# Reshaping a minibinder for a DUF3718 protein

The target was a DUF3718 domain-containing protein from Gammaproteobacteria: MLKITRTVTMLALFICLNSYAENTNVLKIYNQFTAVSAAAGKCMTPSKEDLTAFLANYQMVTTLMYQEVRKRKPNFTEQQAKSAIKIGSDKVTKAVYKVIESESCDSPKIQDLIKRFSVQAKWQPSS

The starting design was a 64-residue minibinder: EDDDEDDEDIELTREQTARVFAANDKFMDIPIDLAENATPENAKRLLKKYKRLIRRAIREVAAQ

Co-folded model of the target and the binder:
Amino acid sequence: MLKITRTVTMLALFICLNSYAENTNVLKIYNQFTAVSAAAGKCMTPSKEDLTAFLANYQMVTTLMYQEVRKRKPNFTEQQAKSAIKIGSDKVTKAVYKVIESESCDSPKIQDLIKRFSVQAKWQPSS
Amino acid sequence: EDDDEDDEDIELTREQTARVFAANDKFMDIPIDLAENATPENAKRLLKKYKRLIRRAIREVAAQ
């Protein structure tokens, strides 16, 4: 019983710490792509090549986010996982739109997002 | 390997760009079963598929 109790405690702590770290990394990357996407859609006219590369990478990061949600919440349906991701991305998008509305596309915050667009278009999912 | 490369000189308006970003939400329905089998090889194939779909969306928006 003591072995089982200690193992369950360590496993729960390990799951929380690993899940927090994994969720933080994937969620952070996803939120960064979402914020850049919101700014780019309002404030940029990128080339066809850059737009294609960025949106494809954003879909790949969205796929990684979906995998993370299904890993964390194996009882979620496909629709529940998609809805959770959509809710999070809508919050980030709304926040970016508010900055654009109050500070314009020339805001230093928005310009920082725009600078990230080219970096994210060149992002390599597997390396 | 395709003739679609001829479209790279097309510049989208701000409104057309926004419409491409809005159309991107449809791609979230693409293929959960491949996503659940994510290997490096499937990731490369999935990325290529997303690029093809996005290029098609850009052409459709530009034609309007």

The site was mostly helical. The binder's first helix ran from a largely nonpolar patch around the target's Ala40, Leu51 and Phe54, past its Gln59 and Thr62, to its Tyr66 and Lys82. The second helix lay along the target's Thr52, Ala56 and Met60.

All structures and binding effects here came from computation, not experiment. Each variant made one replacement in the working design, meaning the best binder so far, and was compared with it.

## 1. T17S

The predicted effect of T17S was neutral. Thr17, in the binder's first helix, only grazed the target's loop of Met44, Thr45 and Pro46. Serine, a methyl group smaller, settled against Thr45, while the binder's Asn24 lost a hydrogen bond to the target's Gln59. The working design kept threonine.

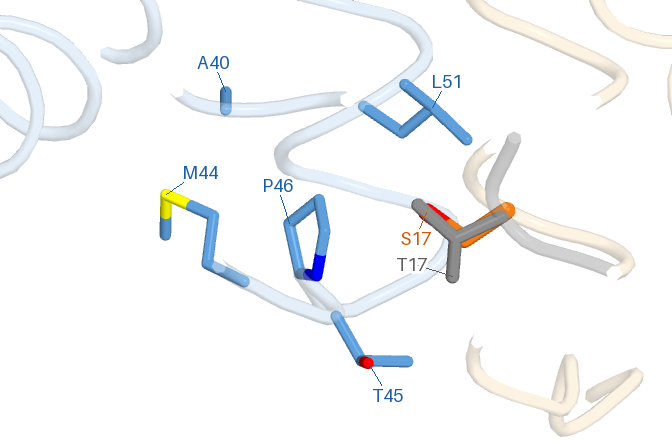
T17S, with the old side chain in gray, the new one in orange, and the target's Ala40, Met44, Thr45, Pro46 and Leu51 in blue. These views use one predicted model apiece and draw its polar contacts as dashes; the text goes by what most predictions agree on, which may be fewer bonds.

## 2. M28L

M28L made no appreciable difference to the prediction and was not kept. Methionine and leucine both rested against the target's Thr62 from the first helix, so one nonpolar side chain apparently stood in for the other.

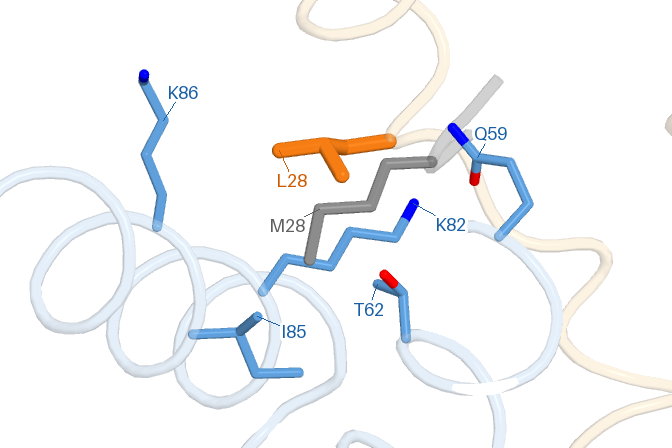
M28L beside the target's Gln59, Thr62 and Lys86.

## 3. L12A

L12A had a strongly negative predicted effect. Leu12, in the loop before the binder's first helix, only brushed the target's Thr45 and Leu51, and alanine made no lasting contact. In the second helix, Ile54 lost the target's Ala56 and Ile58 its Lys48. Leucine may have helped hold the binder in shape, since its own contacts hardly explained the damage.

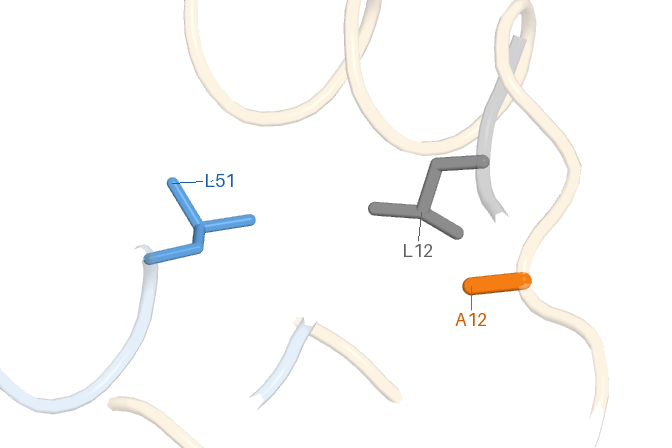
L12A near the target's Leu51.

## 4. T17F

For T17F, the predicted effect was negative. Where threonine had skimmed the target, phenylalanine pressed against its Ala40, Gly41, Met44, Pro46 and Leu51, and the binder's Arg14 lost contact with the target's Cys43. Despite its wider reach, the ring may have been too bulky to sit comfortably beside this loop.

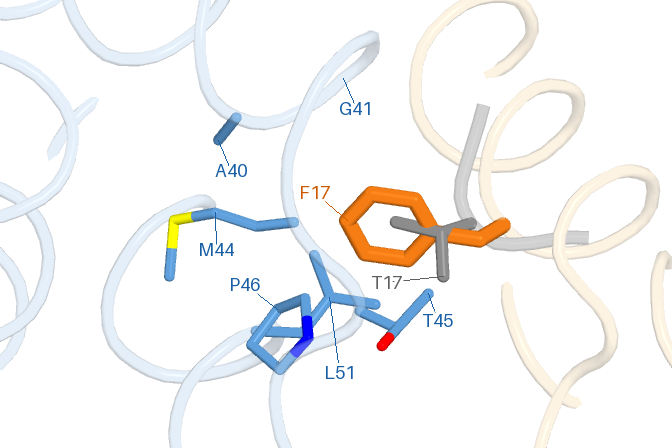
T17F among the target's Ala40, Gly41, Met44, Pro46 and Leu51.

## 5. N24Y

N24Y came out neutral in the prediction. Asn24, in the binder's first helix, touched the target's Leu55 and hydrogen-bonded to its Gln59. Tyrosine kept both neighbors, added the target's Tyr58 and bonded to the backbone of Gln59 instead. The extra packing perhaps just offset the original hydrogen bonding, and asparagine stayed.

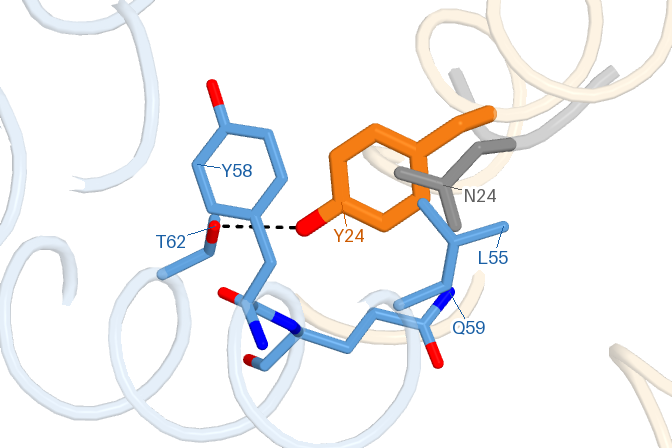
N24Y with the target's Leu55, Tyr58 and Gln59.

## 6. P31A

The predicted effect of P31A was positive, and this variant became the working design. Pro31 had sat within the binder's first helix without a steady target contact. Alanine nestled against the target's Gln59 and Thr62, and its backbone hydrogen-bonded to Thr63 next to them.

Farther along the binder, Ala35 met the target's Thr63 and the backbone of Ala38 bonded to the target's Gln67, though Ile32 left the target's Glu78. Proline lacks the amide hydrogen that helices rely on, so removing it probably let this stretch lie closer to the target.

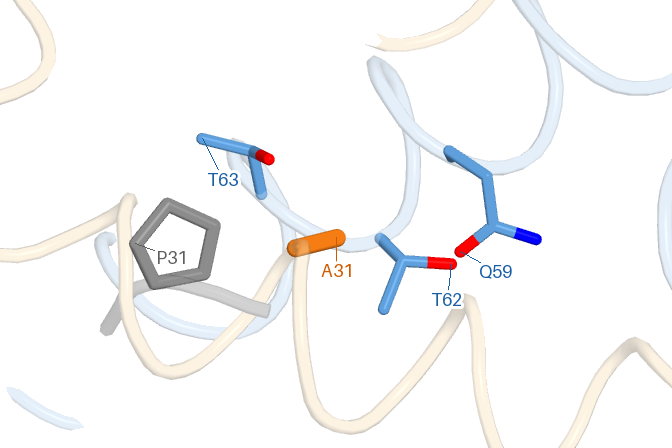
P31A, with the old binder laid onto the new pose, beside the target's Gln59, Thr62 and Thr63.

## 7. V20A

V20A moved the prediction in a negative direction. Val20, in the binder's first helix, had leaned on the target's Leu51, whereas alanine scarcely reached that residue or the nearby Leu55. The binder's Ile58 picked up the target's Thr52, but that apparently could not replace the lost hydrophobic contact.

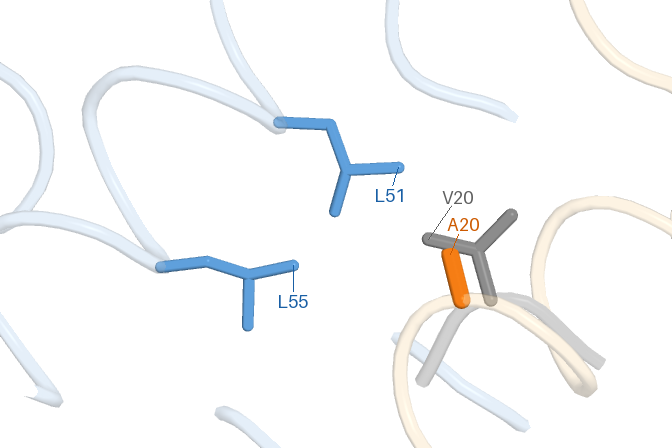
V20A opposite the target's Leu51 and Leu55.

## 8. M28R

M28R had a positive predicted effect and joined the working design. Arginine gave up methionine's contact with the target's Thr62 but kept the backbone hydrogen bond to Gln59. It lay against the target's Lys86 and hydrogen-bonded to its Ser89, while the binder's Ile32 gained the target's Ile85. These additions seemed to outweigh the cost of placing a positive charge near a lysine.

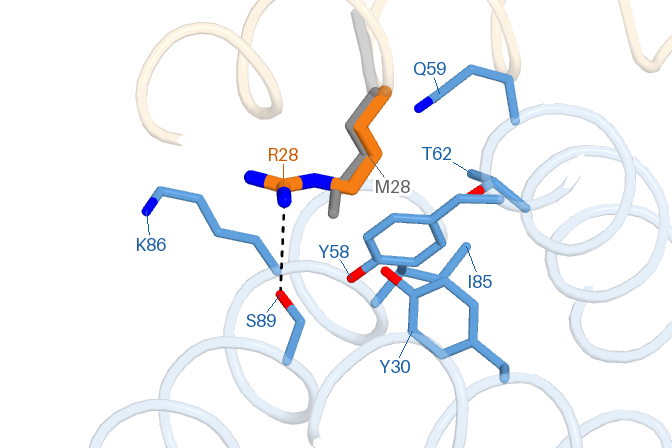
M28R with the target's Gln59, Thr62, Ile85, Lys86 and Ser89.

## 9. E36D

With E36D, the predicted effect was neutral, so glutamate stayed. Late in the binder's first helix, Glu36 had hydrogen-bonded to the target's Tyr66 and formed a salt bridge with its Arg70. The shorter aspartate only grazed Tyr66, and hydrogen bonds to the target's Gln59 were reshuffled. Glutamate had also been close to the target's Glu78, so relief from that repulsion may have balanced the losses.

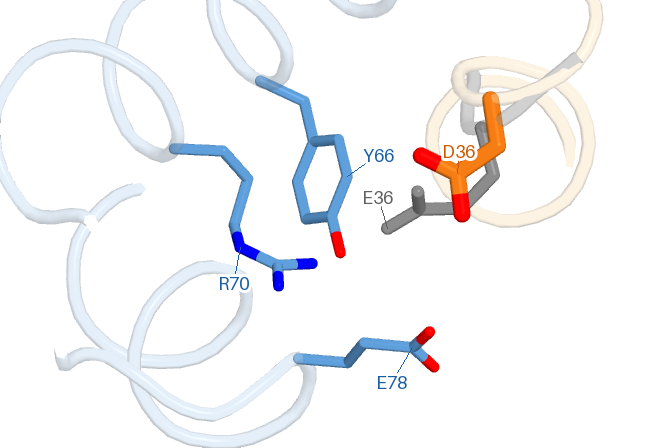
E36D near the target's Tyr66, Arg70 and Glu78.

## 10. R28L

R28L was negative in the prediction. Leucine fell back onto the target's Thr62, giving up arginine's contacts with Gln59, Lys86 and Ser89. The binder's Ile32 and Glu36 also lost the target's Ile85 and Tyr66, respectively. The result fitted the earlier variants, in which leucine had matched methionine and arginine had surpassed it.

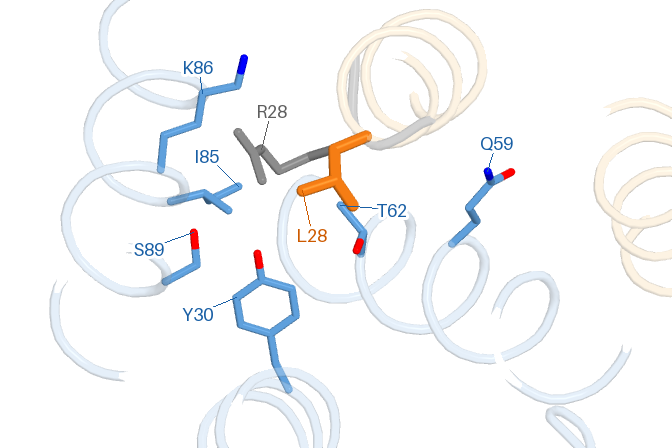
R28L among the target's Gln59, Thr62, Lys86 and Ser89.

## 11. A35I

The predicted effect of A35I was sharply negative. Ala35, in the binder's first helix, had fitted against the target's Thr63 and Tyr66, with a backbone hydrogen bond to Gln67. Isoleucine retained only Thr63, and the binder's Ala31 and Ile32 lost contacts too. The larger, branched side chain probably wedged the helices apart.

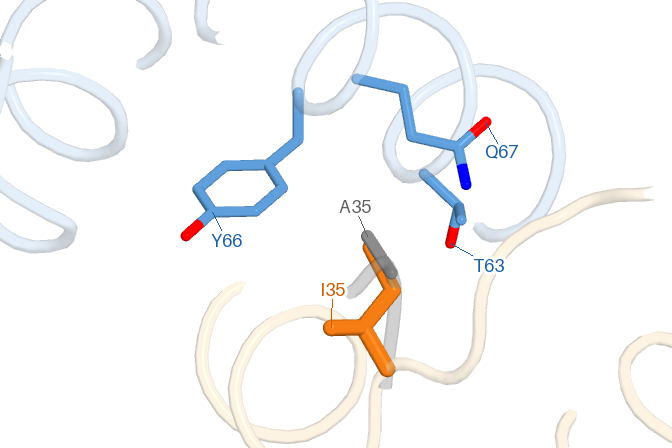
A35I facing the target's Thr63, Tyr66 and Gln67.

## 12. R28N

R28N gave a negative predicted effect. Asparagine made only glancing contact with the target's Gln59 and Thr62, and the binder's Ile32 shifted from the target's Ile85 to Thr62. Polarity alone seemed insufficient: asparagine could form hydrogen bonds but lacked the length that had carried arginine to the target's Lys86 and Ser89.

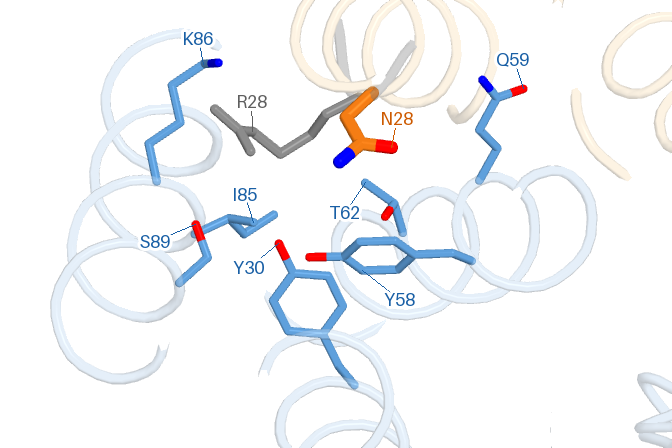
R28N with the target's Gln59, Thr62, Lys86 and Ser89.

## 13. T17S

Tried again, now alongside P31A and M28R, T17S had a positive predicted effect and entered the working design. Serine once more turned a faint touch on the target's loop into steady contact with Thr45. The binder's Phe21 gained the target's Pro46, although its Arg14 lost Thr45 and its Ala31 lost the backbone bond to the target's Thr63.

The same replacement had been neutral in the starting design. The intervening changes may have seated the binder so that a smaller residue helped, but the contacts did not settle why.

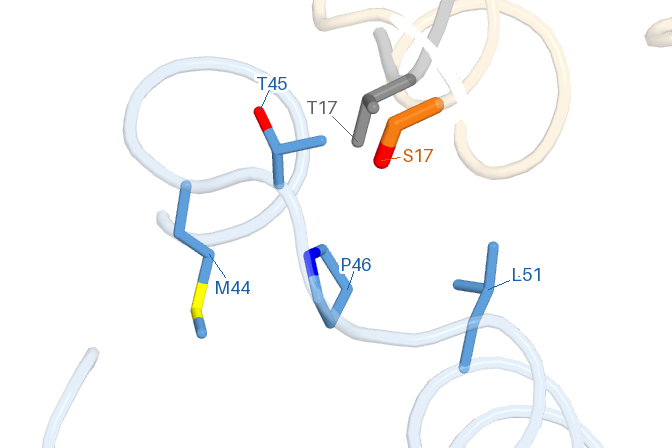
T17S beside the target's Met44, Thr45, Pro46 and Leu51.

## 14. E41D

E41D left the prediction essentially unchanged and was not adopted. This position lay in the loop between the binder's helices, where neither glutamate nor aspartate made steady contact with the target, and the charge stayed the same.

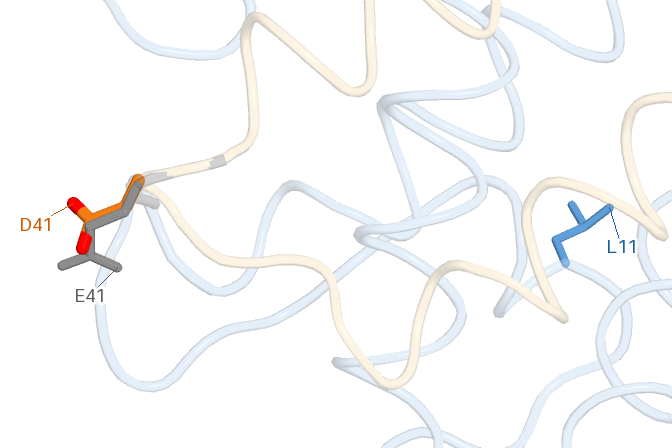
E41D with the target's Leu11.

## 15. A31I

A31I produced a large negative predicted effect. Isoleucine touched the target's Gln59 and Thr62 just as alanine had, but its neighbors shifted. The binder's Phe27 and Arg28 lost their contacts with Gln59, and its Asn24 moved from the target's Tyr58 to Leu55. Together with the proline result, this suggested a need for a small residue that readily forms a helix.

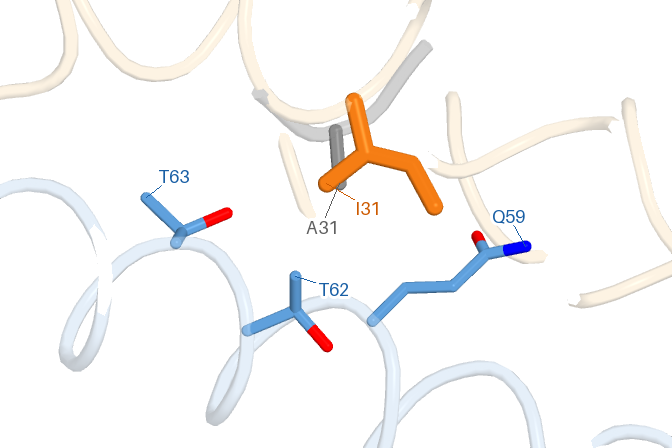
A31I opposite the target's Gln59, Thr62 and Thr63.

## 16. F27L

The prediction for F27L was negative. The ring of Phe27, in the binder's first helix, had rested on the target's Gln59, which leucine hardly reached. Next door, Arg28 lost its backbone bond to Gln59 and its contact with the target's Lys86. The broad aromatic face may therefore have helped position the arginine too.

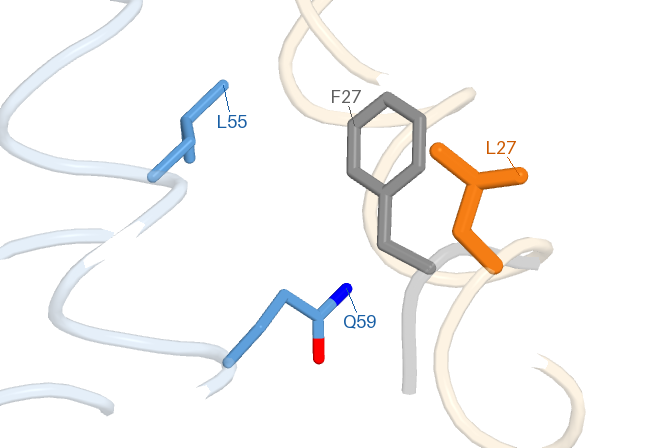
F27L near the target's Leu55 and Gln59.

## 17. I32P

For I32P, the predicted effect was strongly negative. Proline kept isoleucine's contacts with the target's Tyr66 and Lys82 but lost Ile85. Contacts shifted as far away as the binder's Phe21, which lost the target's Ser37. As at position 31, proline probably distorted the first helix.

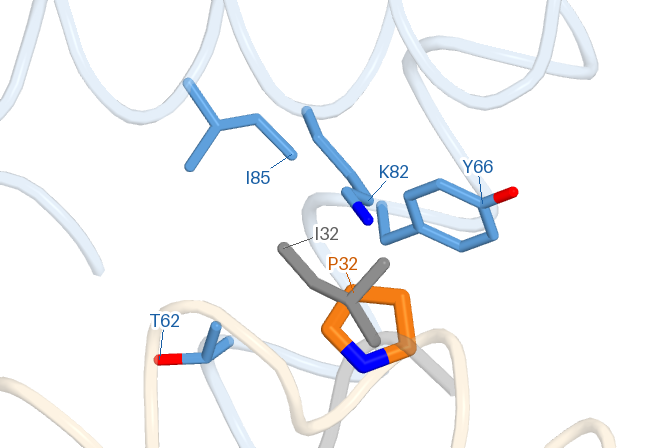
I32P among the target's Thr62, Tyr66, Lys82 and Ile85.

## 18. R55L

R55L had a neutral predicted effect, and arginine stayed. Arg55, in the binder's second helix, had touched the target's Thr52. Leucine met the target's Lys48 instead, as did the binder's Ile10, in what looked like an even trade.

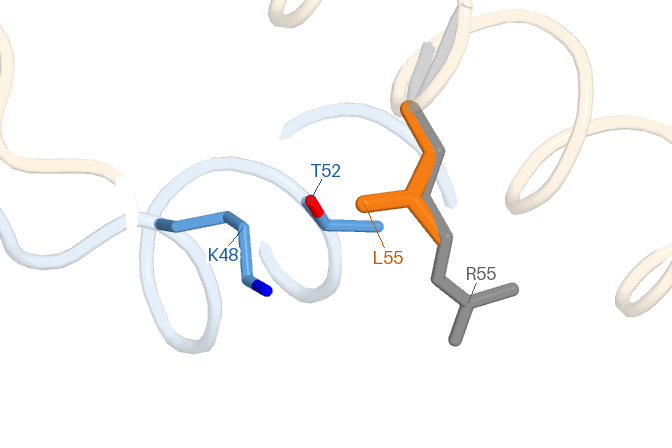
R55L beside the target's Lys48 and Thr52.

## 19. F21H

The predicted effect of F21H was heavily negative. From the binder's first helix, Phe21 had nestled among the target's Ser37, Ala40, Gly41, Pro46, Leu51, Phe54, Leu55 and Phe117. Histidine hydrogen-bonded to Ser37 but lost Pro46, Leu55 and Phe117, and the binder's Ser17 left the target's Thr45. Even a new salt bridge between the binder's Asp25 and the target's Lys86 did not compensate. The smaller, more polar ring was probably a poor match for this oily pocket.

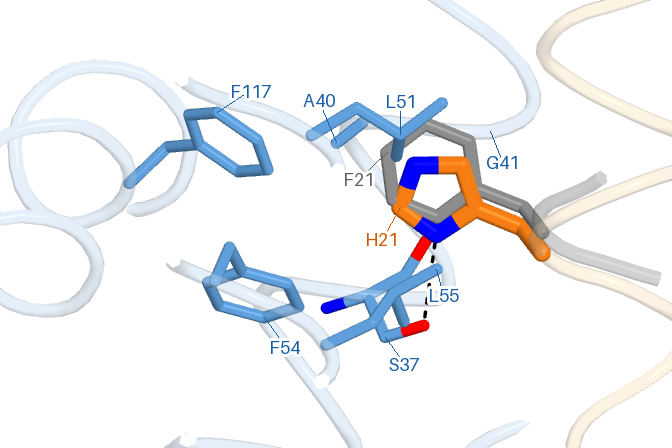
F21H among the target's Ser37, Leu51, Phe54, Leu55 and Phe117.

## The final design

The best design carried T17S, M28R and P31A: EDDDEDDEDIELTREQSARVFAANDKFRDIAIDLAENATPENAKRLLKKYKRLIRRAIREVAAQ

Relative to the start, their combined predicted effect was strongly positive, and the interface was modelled with confidence.

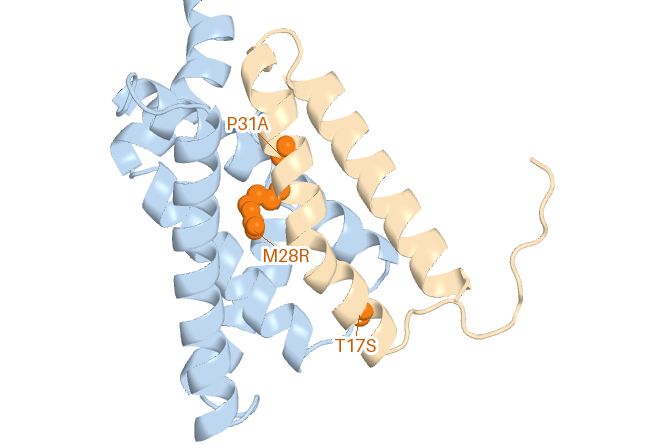
The final complex, with the target in pale blue, the binder in pale orange and the side chains that differ from the start as orange spheres.

## What this target wants from a binder

The predictions favored a hydrophobic anchor, with the binder's Phe21 in the pocket around the target's Leu51 and Phe54, supported by Val20 beside it. Farther along that helix, they favored Phe27 against the target's Gln59, a long, hydrogen-bonding Arg28 reaching the target's Ser89, and Ile32 against the target's Tyr66 and Ile85. Small side chains suited the close approaches: alanine at binder positions 31 and 35 and, once the other replacements were present, serine at 17.

In the binder's second helix, Leu46, Leu47, Tyr50, Ile54 and Ile58 supplied a largely nonpolar face, though no variant tested them. Binder positions 24, 36, 41 and 55 each tolerated the one alternative tried.

The predictions argued against proline within the binder's first helix, bulk at 17, 31 or 35, a polar ring at 21, and smaller side chains at 20, 27 or 28. They also disfavored trimming the binder's Leu12, even though it hardly met the target.